# A minibinder against an ABC transporter ATP-binding protein

The surface covered by the binder was a patch of hydrophobic loop and helix residues with charged side chains around its edge. It belonged to the target, amino acid/amide ABC transporter ATP-binding protein 2 (HAAT family) from Pseudomonadota. All structures and binding effects described here, however plausible, were computed rather than measured.

Target sequence: MTEAQLMEVRALSITYGVDRAVDHVSFAIARGTSLVLAGNNGAGKTSVLGALAGLRLRGQRVSGEAVFGGVVLRMGDIAQRIRQGVRLVPDREKVFGLLSVADNLRIGAARTRSNAIRLDDVLGWFPRLAERRGSLAGNLSGGEQQMLGIGMALLASPQLLLLDEPTLGLAVPVIEDLCERLARLRREAGLTMLVAESDSQWLAALADTAAVLDRGRLLRTFGTLSRGDLGTIHDLMLGLGANGDEADRPEDRHATV

Starting binder, 63 residues: MSKAEEIAEKLIEKGKEGKVKQAIKELVNQLDIFPELKDKAIKFFLENREELPEEKKERLGID

Co-folded model of the target and the binder:
């Protein structure tokens, strides 16, 4: 039953001129779960998230298909994404710095699809935002701005939340706090998430499942993550197991077919 | 007027306190998330004719 899969990505390819950033990537995200798209910088993660968010970049060509809640997504159609309940929290420029935290939250709430996620829910998950309501968003720390950007997107009551490098540039204690709050949010809201992350340390804290991306290609997918899987994913991201299936095959030691 | 448009007007008012370029950039930067603000961003830009990076002019559909 496709109702269990909220997002199905099928043979997604993305090029910029002659450069193929994403090459026939396929994965699915089960409703109510979080998938991490793991990979180093340049693996194609931001291109994947952007395409799923309906962004259209100069010189970009997109092929393949994405099906969301049974609806084929039109590439480059941000309005469709908004109507379908797909929201992106980018890695930069997440907030209106000239406005207060309270004003930023009001902007997020103004576009809500439903009352599934309310302001009190967001403030419960991110209590620092309540403490800082009167502050200019531009004066927040990077971690506080990250939480505000996530809060704004949540107030739209999305079906799917896309997070692009949510830990980037944050100190370890801030990342730990963010991950704990995201875990609570996931349990309480039952939210479906896709998270791009380049730091293998945080994968289990961010996601239920994983897909490892390298140089635009999907190396491996992981269902319900286990501790043993984390070691394997770590090695894949370091390139130690990049040829995992091939490195274990006799042909690599003798000859290839 | 939607609540998002009301808040965008507050951003524009703050911009008129000497931060017009920043206010325009913030409106443009958020169009990936709040596309309904595009017309207001264009209007504000045209009324103020502040210099914008070519990338942001392109996102607005302006020369």
């Amino acid at each position: 039953m496709t109702e269990a899969q909220l997002m199905e990505v099928r043979a997604l390819s993305i090029t910029y001129g002659v450069d193929r950033a994403v090459d026939h990537v396929s994965f699915a995200i089960a409703r109510g779960t979080s998938l991490v798209l793991a990979g180093n910088n340049g693996a194609g993660k931001t291109s994947v998230l952007g395409a799923l968010a309906g962004l259209r970049l100069r010189g970009q060509r997109v092929s393949g298909e994405a099906v969301f809640g049974g609806v084929v997504l039109r590439m480059g159609d941000i309005a469709q994404r908004i109507r379908q309940g797909v929201r992106l929290v980018p890695d930069r420029e997440k907030v209106f710095g000239l406005l207060s935290v309270a004003d930023n939250l009001r902007i997020g709430a103004a576009r809500t699809r439903s009352n599934a996620i309310r302001l009190d829910d967001v403030l419960g998950w991110f209590p620092r935002l309540a403490e800082r309501r009167g502050s200019l968003a531009g004066n927040l720390s990077g971690g506080e701005q990250q939480m505000l950007g996530i809060g704004m997107a949540l107030l739209a009551s999305p079906q799917l939340l896309l997070l692009d490098e949510p830990t980037l540039g944050l100190a370890v204690p801030v990342i730990e706090d963010l991950c704990e709050r995201l875990a609570r949010l996931r349990r309480e809201a039952g939210l479906t998430m896709l998270v791009a992350e380049s730091d293998s340390q945080w994968l289990a804290a961010l996601a239920d499942t994983a897909a490892v991306l390298d140089r635009g290609r999907l190396l491996r997918t992981f269902g319900t993550l286990s501790r043993g899987d984390l070691g394997t994913i770590h090695d894949l991201m370091l390139g130690l197991g990049a040829n995992g299936d091939e490195a274990d095959r006799p042909e690599d030691r003798h000859a290839t077919v | 007027m939607s609540k998002a448009e009301e808040i965008a007007e507050k951003l524009i008012e703050k911009g008129k306190e000497g931060k017009v370029k920043q206010a325009i950039k913030e409106l443009v930067n958020q169009l990936d998330i709040f596309p309904e603000l595009k017309d207001k961003a264009i209007k504000f830009f045209l009324e103020n004719r502040e210099e914008l990076p070519e990338e942001k002019k392109e996102r607005l559909g302006i020369d």

On the target, a loop presented Phe96, Gly97, Leu98 and Leu99, and the adjoining helix carried Asp103, Arg106 and Ile107. Glu93 and Arg111 flanked this stretch. The binder met it mainly with helices 1 and 2. Each variant was built on the baseline, the best design up to that point, and compared with it.

## Helix 1 and the target's Leu98 and Asp103

The first variant combined K10W and K14R in helix 1. Binder Lys10 had rested against target Leu99 and formed a salt bridge with Asp103, near the like charge of Arg106, while Lys14 only grazed Leu98 and Leu99. In this mutant, predicted target binding was greatly diminished. No reliable pose emerged. Losing the salt bridge may have mattered, but the two mutations were not separated.

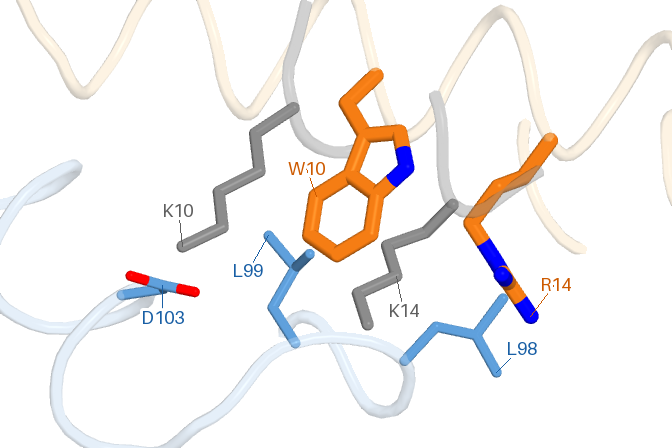
K10W and K14R near target Leu98, Leu99 and Asp103, with old side chains in gray, new ones in orange and target residues in blue. Here and below, any dashes link polar atoms that lie close in one sampled model; the discussion ignores those that don't recur across predictions.

G15V replaced a helix 1 glycine that had no consistent contact with the target. Predicted binding with G15V worsened sharply, and the binder could not be placed with confidence. Contacts did not explain this; perhaps the branched valine did not fit the binder's own fold.

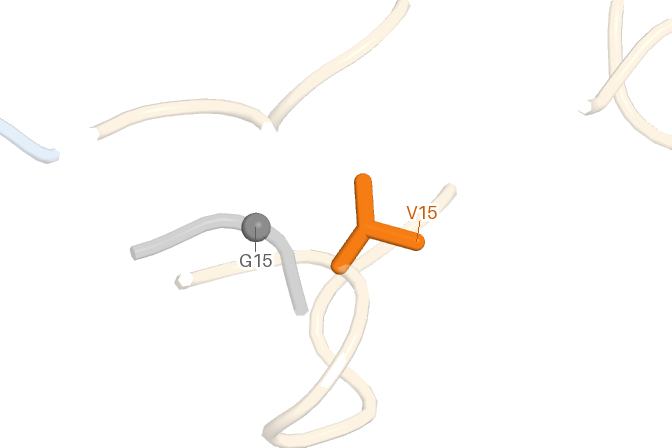
G15V, with no target residue near enough to be drawn.

K19L changed a binder loop lysine that lay against target Leu98. This mutation gave what was likely a poorer binder than the baseline. Its position on the target was uncertain, so the cause remained unclear, although a hydrophobic neighbor was evidently not enough to favor leucine.

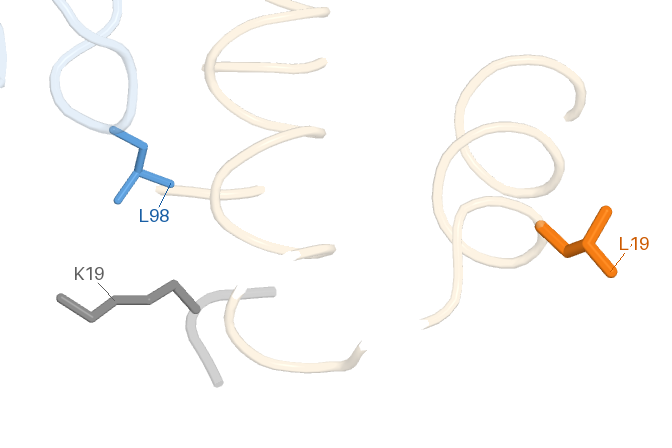
K19L, overlaid on the earlier design's pose, beside target Leu98.

K10Y and I33E together replaced the lysine paired with target Asp103 and a helix 2 isoleucine whose backbone hydrogen-bonded to target Arg111. When both were introduced, the modelled complex was far weaker, with no dependable pose. A lost salt bridge or a poorly accommodated new charge could each have contributed.

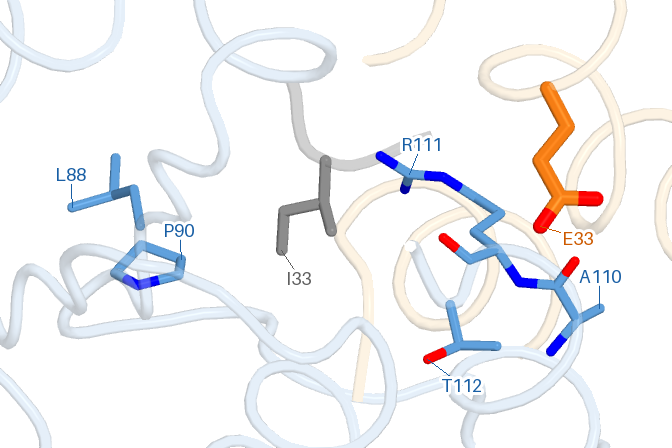
I33E, overlaid on the earlier pose, among target Leu88, Pro90, Ala110, Arg111 and Thr112.

## Helices 2 and 4, from the target's Phe96 loop to Arg58

K56P altered a helix 4 lysine that made no lasting contact with the target. The variant's predicted affinity was higher than that of the baseline, and K56P was carried forward. Pro56 did not engage the target either, and binder Glu36 stopped packing against target Arg111. The contacts offered no explanation, though proline may have restricted the backbone to a useful shape.

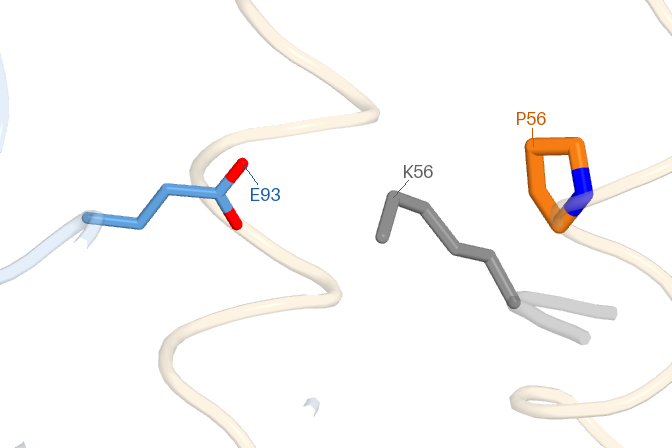
K56P, shown with target Glu93.

K10Y was next paired with E58G in helix 4. Binder Lys10 and Glu58 had formed salt bridges with target Asp103 and Arg58, respectively. The double mutant's computed binding was much diminished, and no trustworthy pose was found. Every variant that replaced Lys10 had fared badly, suggesting that its charge was useful, but each carried a second mutation.

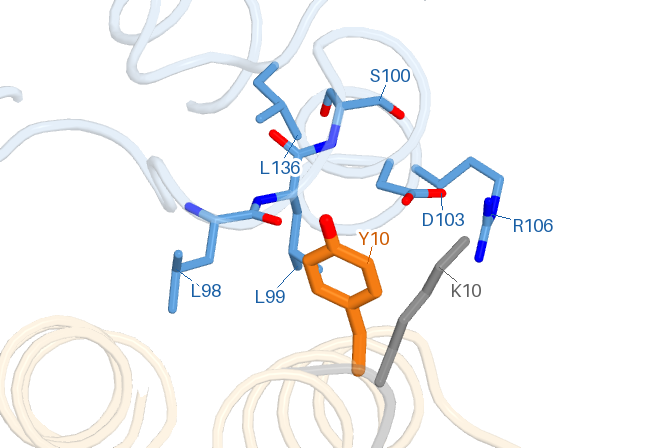
K10Y, overlaid on the earlier pose, with target residues including Leu99, Asp103 and Arg106.

E26R and F34M changed helix 2 and the loop after it. Binder Glu26 had lain along target Phe96, Gly97 and Leu98, hydrogen-bonding to the backbone of the last two, while binder Phe34 touched Phe96 and Ile107. Binding with this pair was predicted to worsen greatly. The pose was unresolved. A carboxylate can accept hydrogen bonds from backbone NH groups and arginine's side chain cannot, which was one plausible cause alongside the lost aromatic ring.

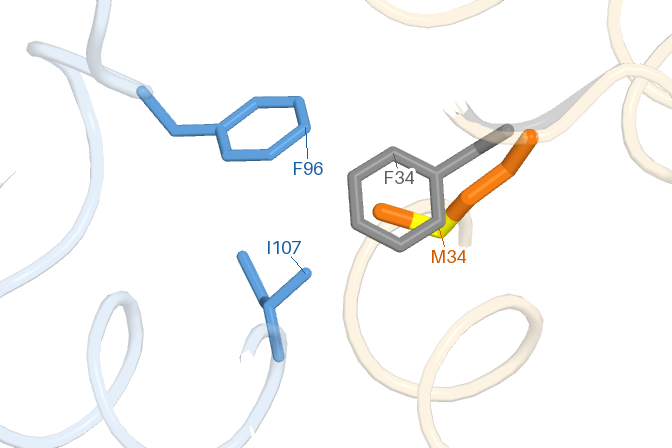
F34M, overlaid on the earlier pose, beside target Phe96 and Ile107.

E26Y changed that same backbone-binding glutamate alone. The result was likely a far poorer binder than the baseline, and it had no well-defined pose. Tyrosine offered more surface for packing, so the loss suggested that the target loop called specifically for a compact hydrogen-bond acceptor.

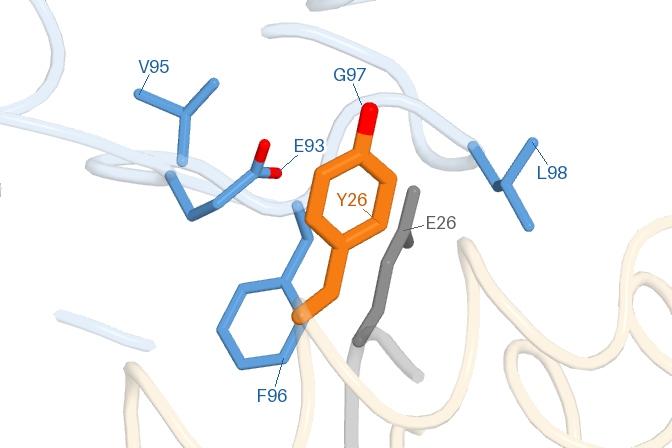
E26Y with target Glu93, Val95, Phe96, Gly97 and Leu98.

R59L replaced a helix 4 arginine with no regular partner on the target. When it was introduced, the computed complex was weaker. Leu59 found no partner either, so the effect may have arisen within the binder.

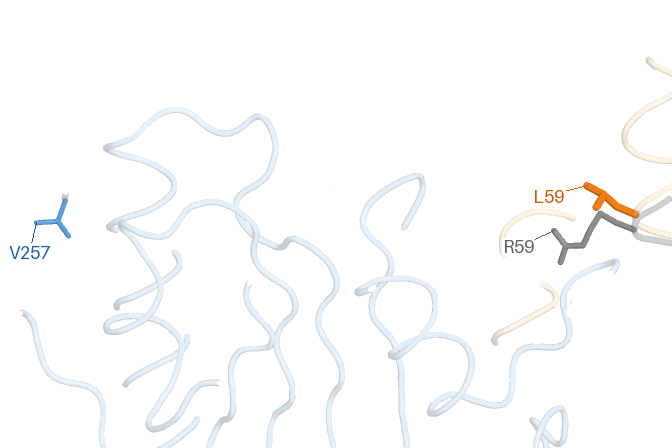
R59L, shown with target Val257.

A23N enlarged a helix 2 alanine that just brushed target Leu98. The variant's expected affinity was much lower than the baseline's, and its placement was unreliable. There was possibly too little room beside Leu98 for a larger side chain.

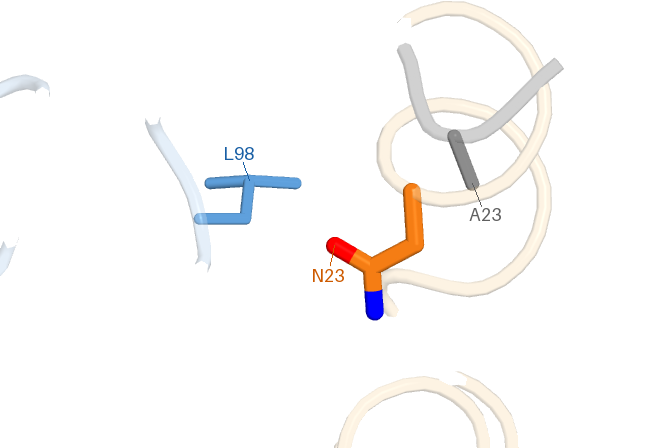
A23N beside target Leu98.

D32G and E58N removed two binder carboxylates: Asp32 in helix 2, which leaned on target Leu55, and Glu58, the partner of target Arg58. Predicted binding of this mutant was diminished. Both new residues made only glancing contacts, and the salt bridge was gone. Target Glu93 lost its hydrogen bond with binder Asn29 and lay near the like charge of binder Glu26. These costs apparently outweighed new contacts from binder Lys14 to Leu98 and from binder Gln30 to the backbone of Lys94.

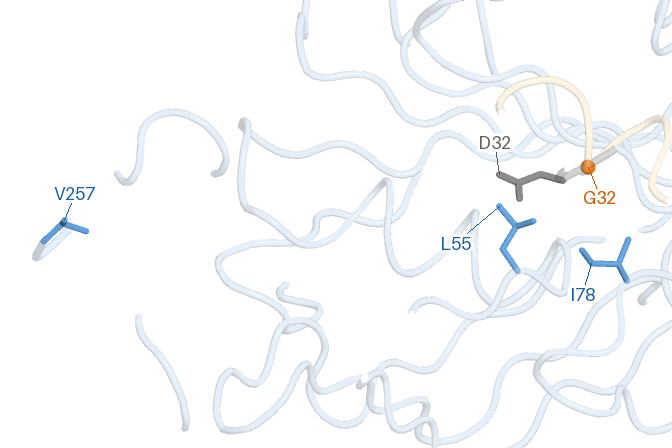
D32G with target Leu55, Ile78 and Val257.

## The target's Arg106 and Phe96 surfaces

K3L changed a lysine early in helix 1 that scarcely reached target Ala110. Predicted binding with K3L improved greatly, and it joined K56P in the baseline. Leu3 settled against target Arg106, probably using the arginine's aliphatic stem while removing a positive charge from its vicinity.

Other contacts shifted too. Binder Lys14 met target Leu98, and binder Glu6 approached the like charge of Asp103. The binder lost the packing of Lys10 against Asp103 and of Leu11 against Phe96, as well as the hydrogen bond from Asn29 to Glu93.

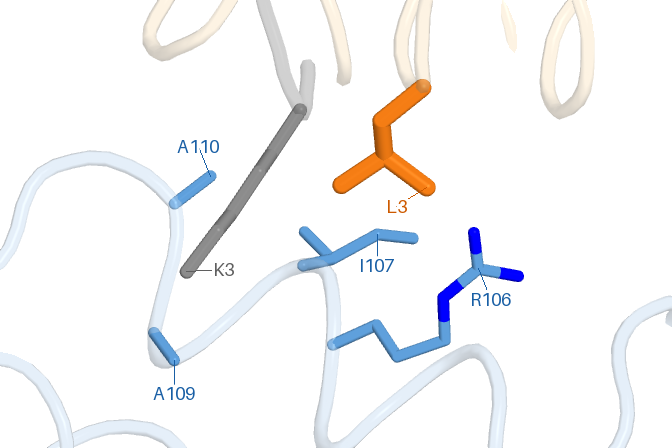
K3L with target Arg106, Ile107, Ala109 and Ala110.

N29W and Q30L replaced adjacent amides in helix 2. Binder Asn29 had only skimmed target Phe96, whereas Gln30 sat against it. The pair gave what was likely a better binder than the baseline, and both mutations were kept. Trp29 lay against target Glu93 and Phe96, and Leu30 spanned Phe96 and Ile107. Fuller hydrophobic cover of Phe96 was a reasonable explanation, though neither mutation could be credited alone.

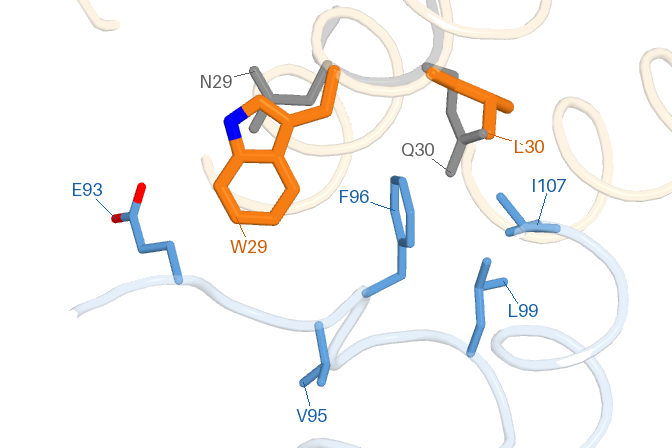
N29W and Q30L with target Glu93, Val95, Phe96, Leu99 and Ile107.

## Around the target's Leu98 and Arg111

A23H and E58G replaced the alanine at the edge of target Leu98 and the glutamate paired with target Arg58. When they were introduced, the predicted complex was much weaker. His23 still only grazed Leu98, and Gly58 had no stable contact. Binder Ile33 gained contact with Phe96, but Trp29 came away from Glu93 and Leu30 from Ile107. The bulkier histidine may have displaced helix 2, with the missing salt bridge a possible further cost.

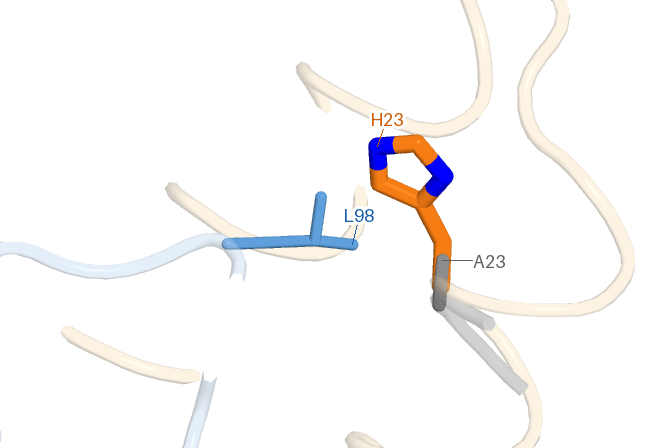
A23H beside target Leu98.

L11I and A23L changed a helix 1 leucine that contacted target Leu98 and Leu99, together with the same alanine. This variant's computed affinity was lower than the baseline's. Ile11 touched Phe96 and Leu99 but no longer packed against Leu98, which Leu23 hardly reached. Binder Lys10 gained contact with Leu99, and Ile33 with Phe96 and Ile107, yet Trp29 and Leu30 again lost Glu93 and Ile107. The recurrence was consistent with crowding at position 23, although L11I may have contributed.

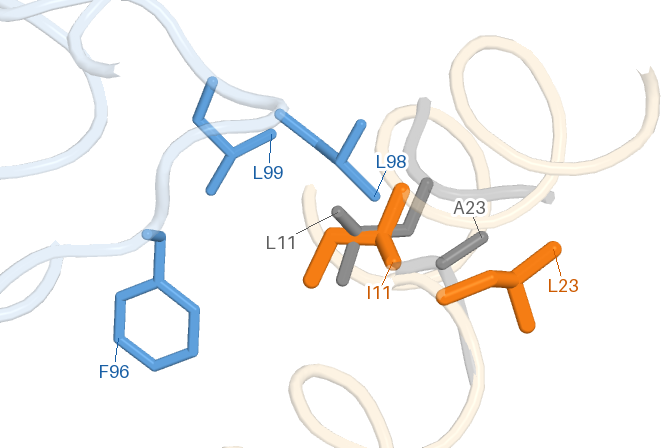
L11I and A23L with target Phe96, Leu98 and Leu99.

F34E replaced the binder loop phenylalanine, which by then rested on target Ala110 and Arg111. In this mutant, modelled binding was severely diminished. Glu34 formed a salt bridge with Arg111, but binder Glu36 lost its own, and the Trp29–Glu93 and Leu30–Ile107 contacts disappeared. The mutation seemed to give up aromatic packing merely to exchange one salt bridge for another.

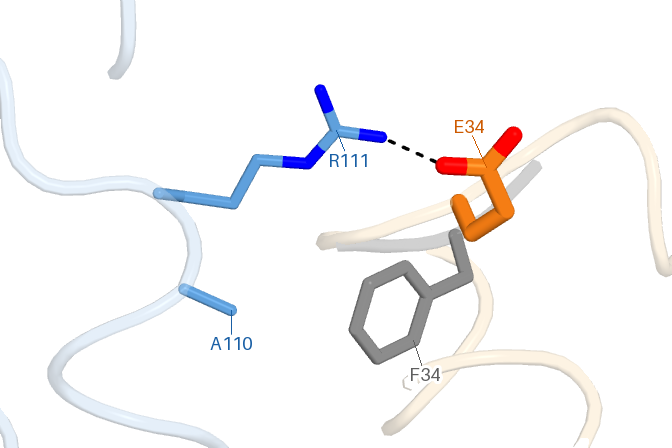
F34E with target Ala110 and Arg111.

## The interface as a whole

The best design carried K3L, N29W, Q30L and K56P. It was predicted to bind far better than the starting design, with a confidently modelled interface.

Final binder: MSLAEEIAEKLIEKGKEGKVKQAIKELVWLLDIFPELKDKAIKFFLENREELPEEPKERLGID

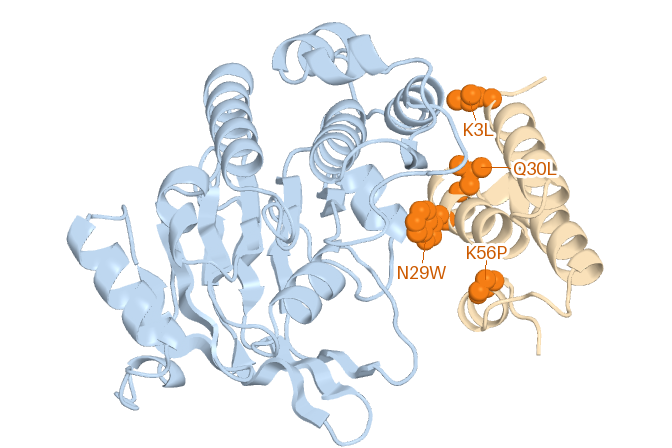
The final complex, with the target in pale blue, the binder in pale orange and side chains that differ from the start as orange spheres.

The predictions favored hydrophobic side chains at particular binder positions: leucine at 3 against target Arg106, and tryptophan at 29 with leucine at 30 over target Phe96 and Ile107. They also favored keeping glutamate at 26 for the backbone of target Gly97 and Leu98, lysine at 19 beside Leu98, and phenylalanine at 34 against Ala110 and Arg111. Support for binder Leu11 and for the salt bridges of Lys10 and Glu58 was less direct, because these residues changed only in double mutants.

Away from the contacts, the predictions preferred Gly15, Pro56 and Arg59 in the binder. They argued against enlarging Ala23, removing the carboxylate at 26, or trading the aromatic ring at 34 for a negative charge, even with a target arginine within reach.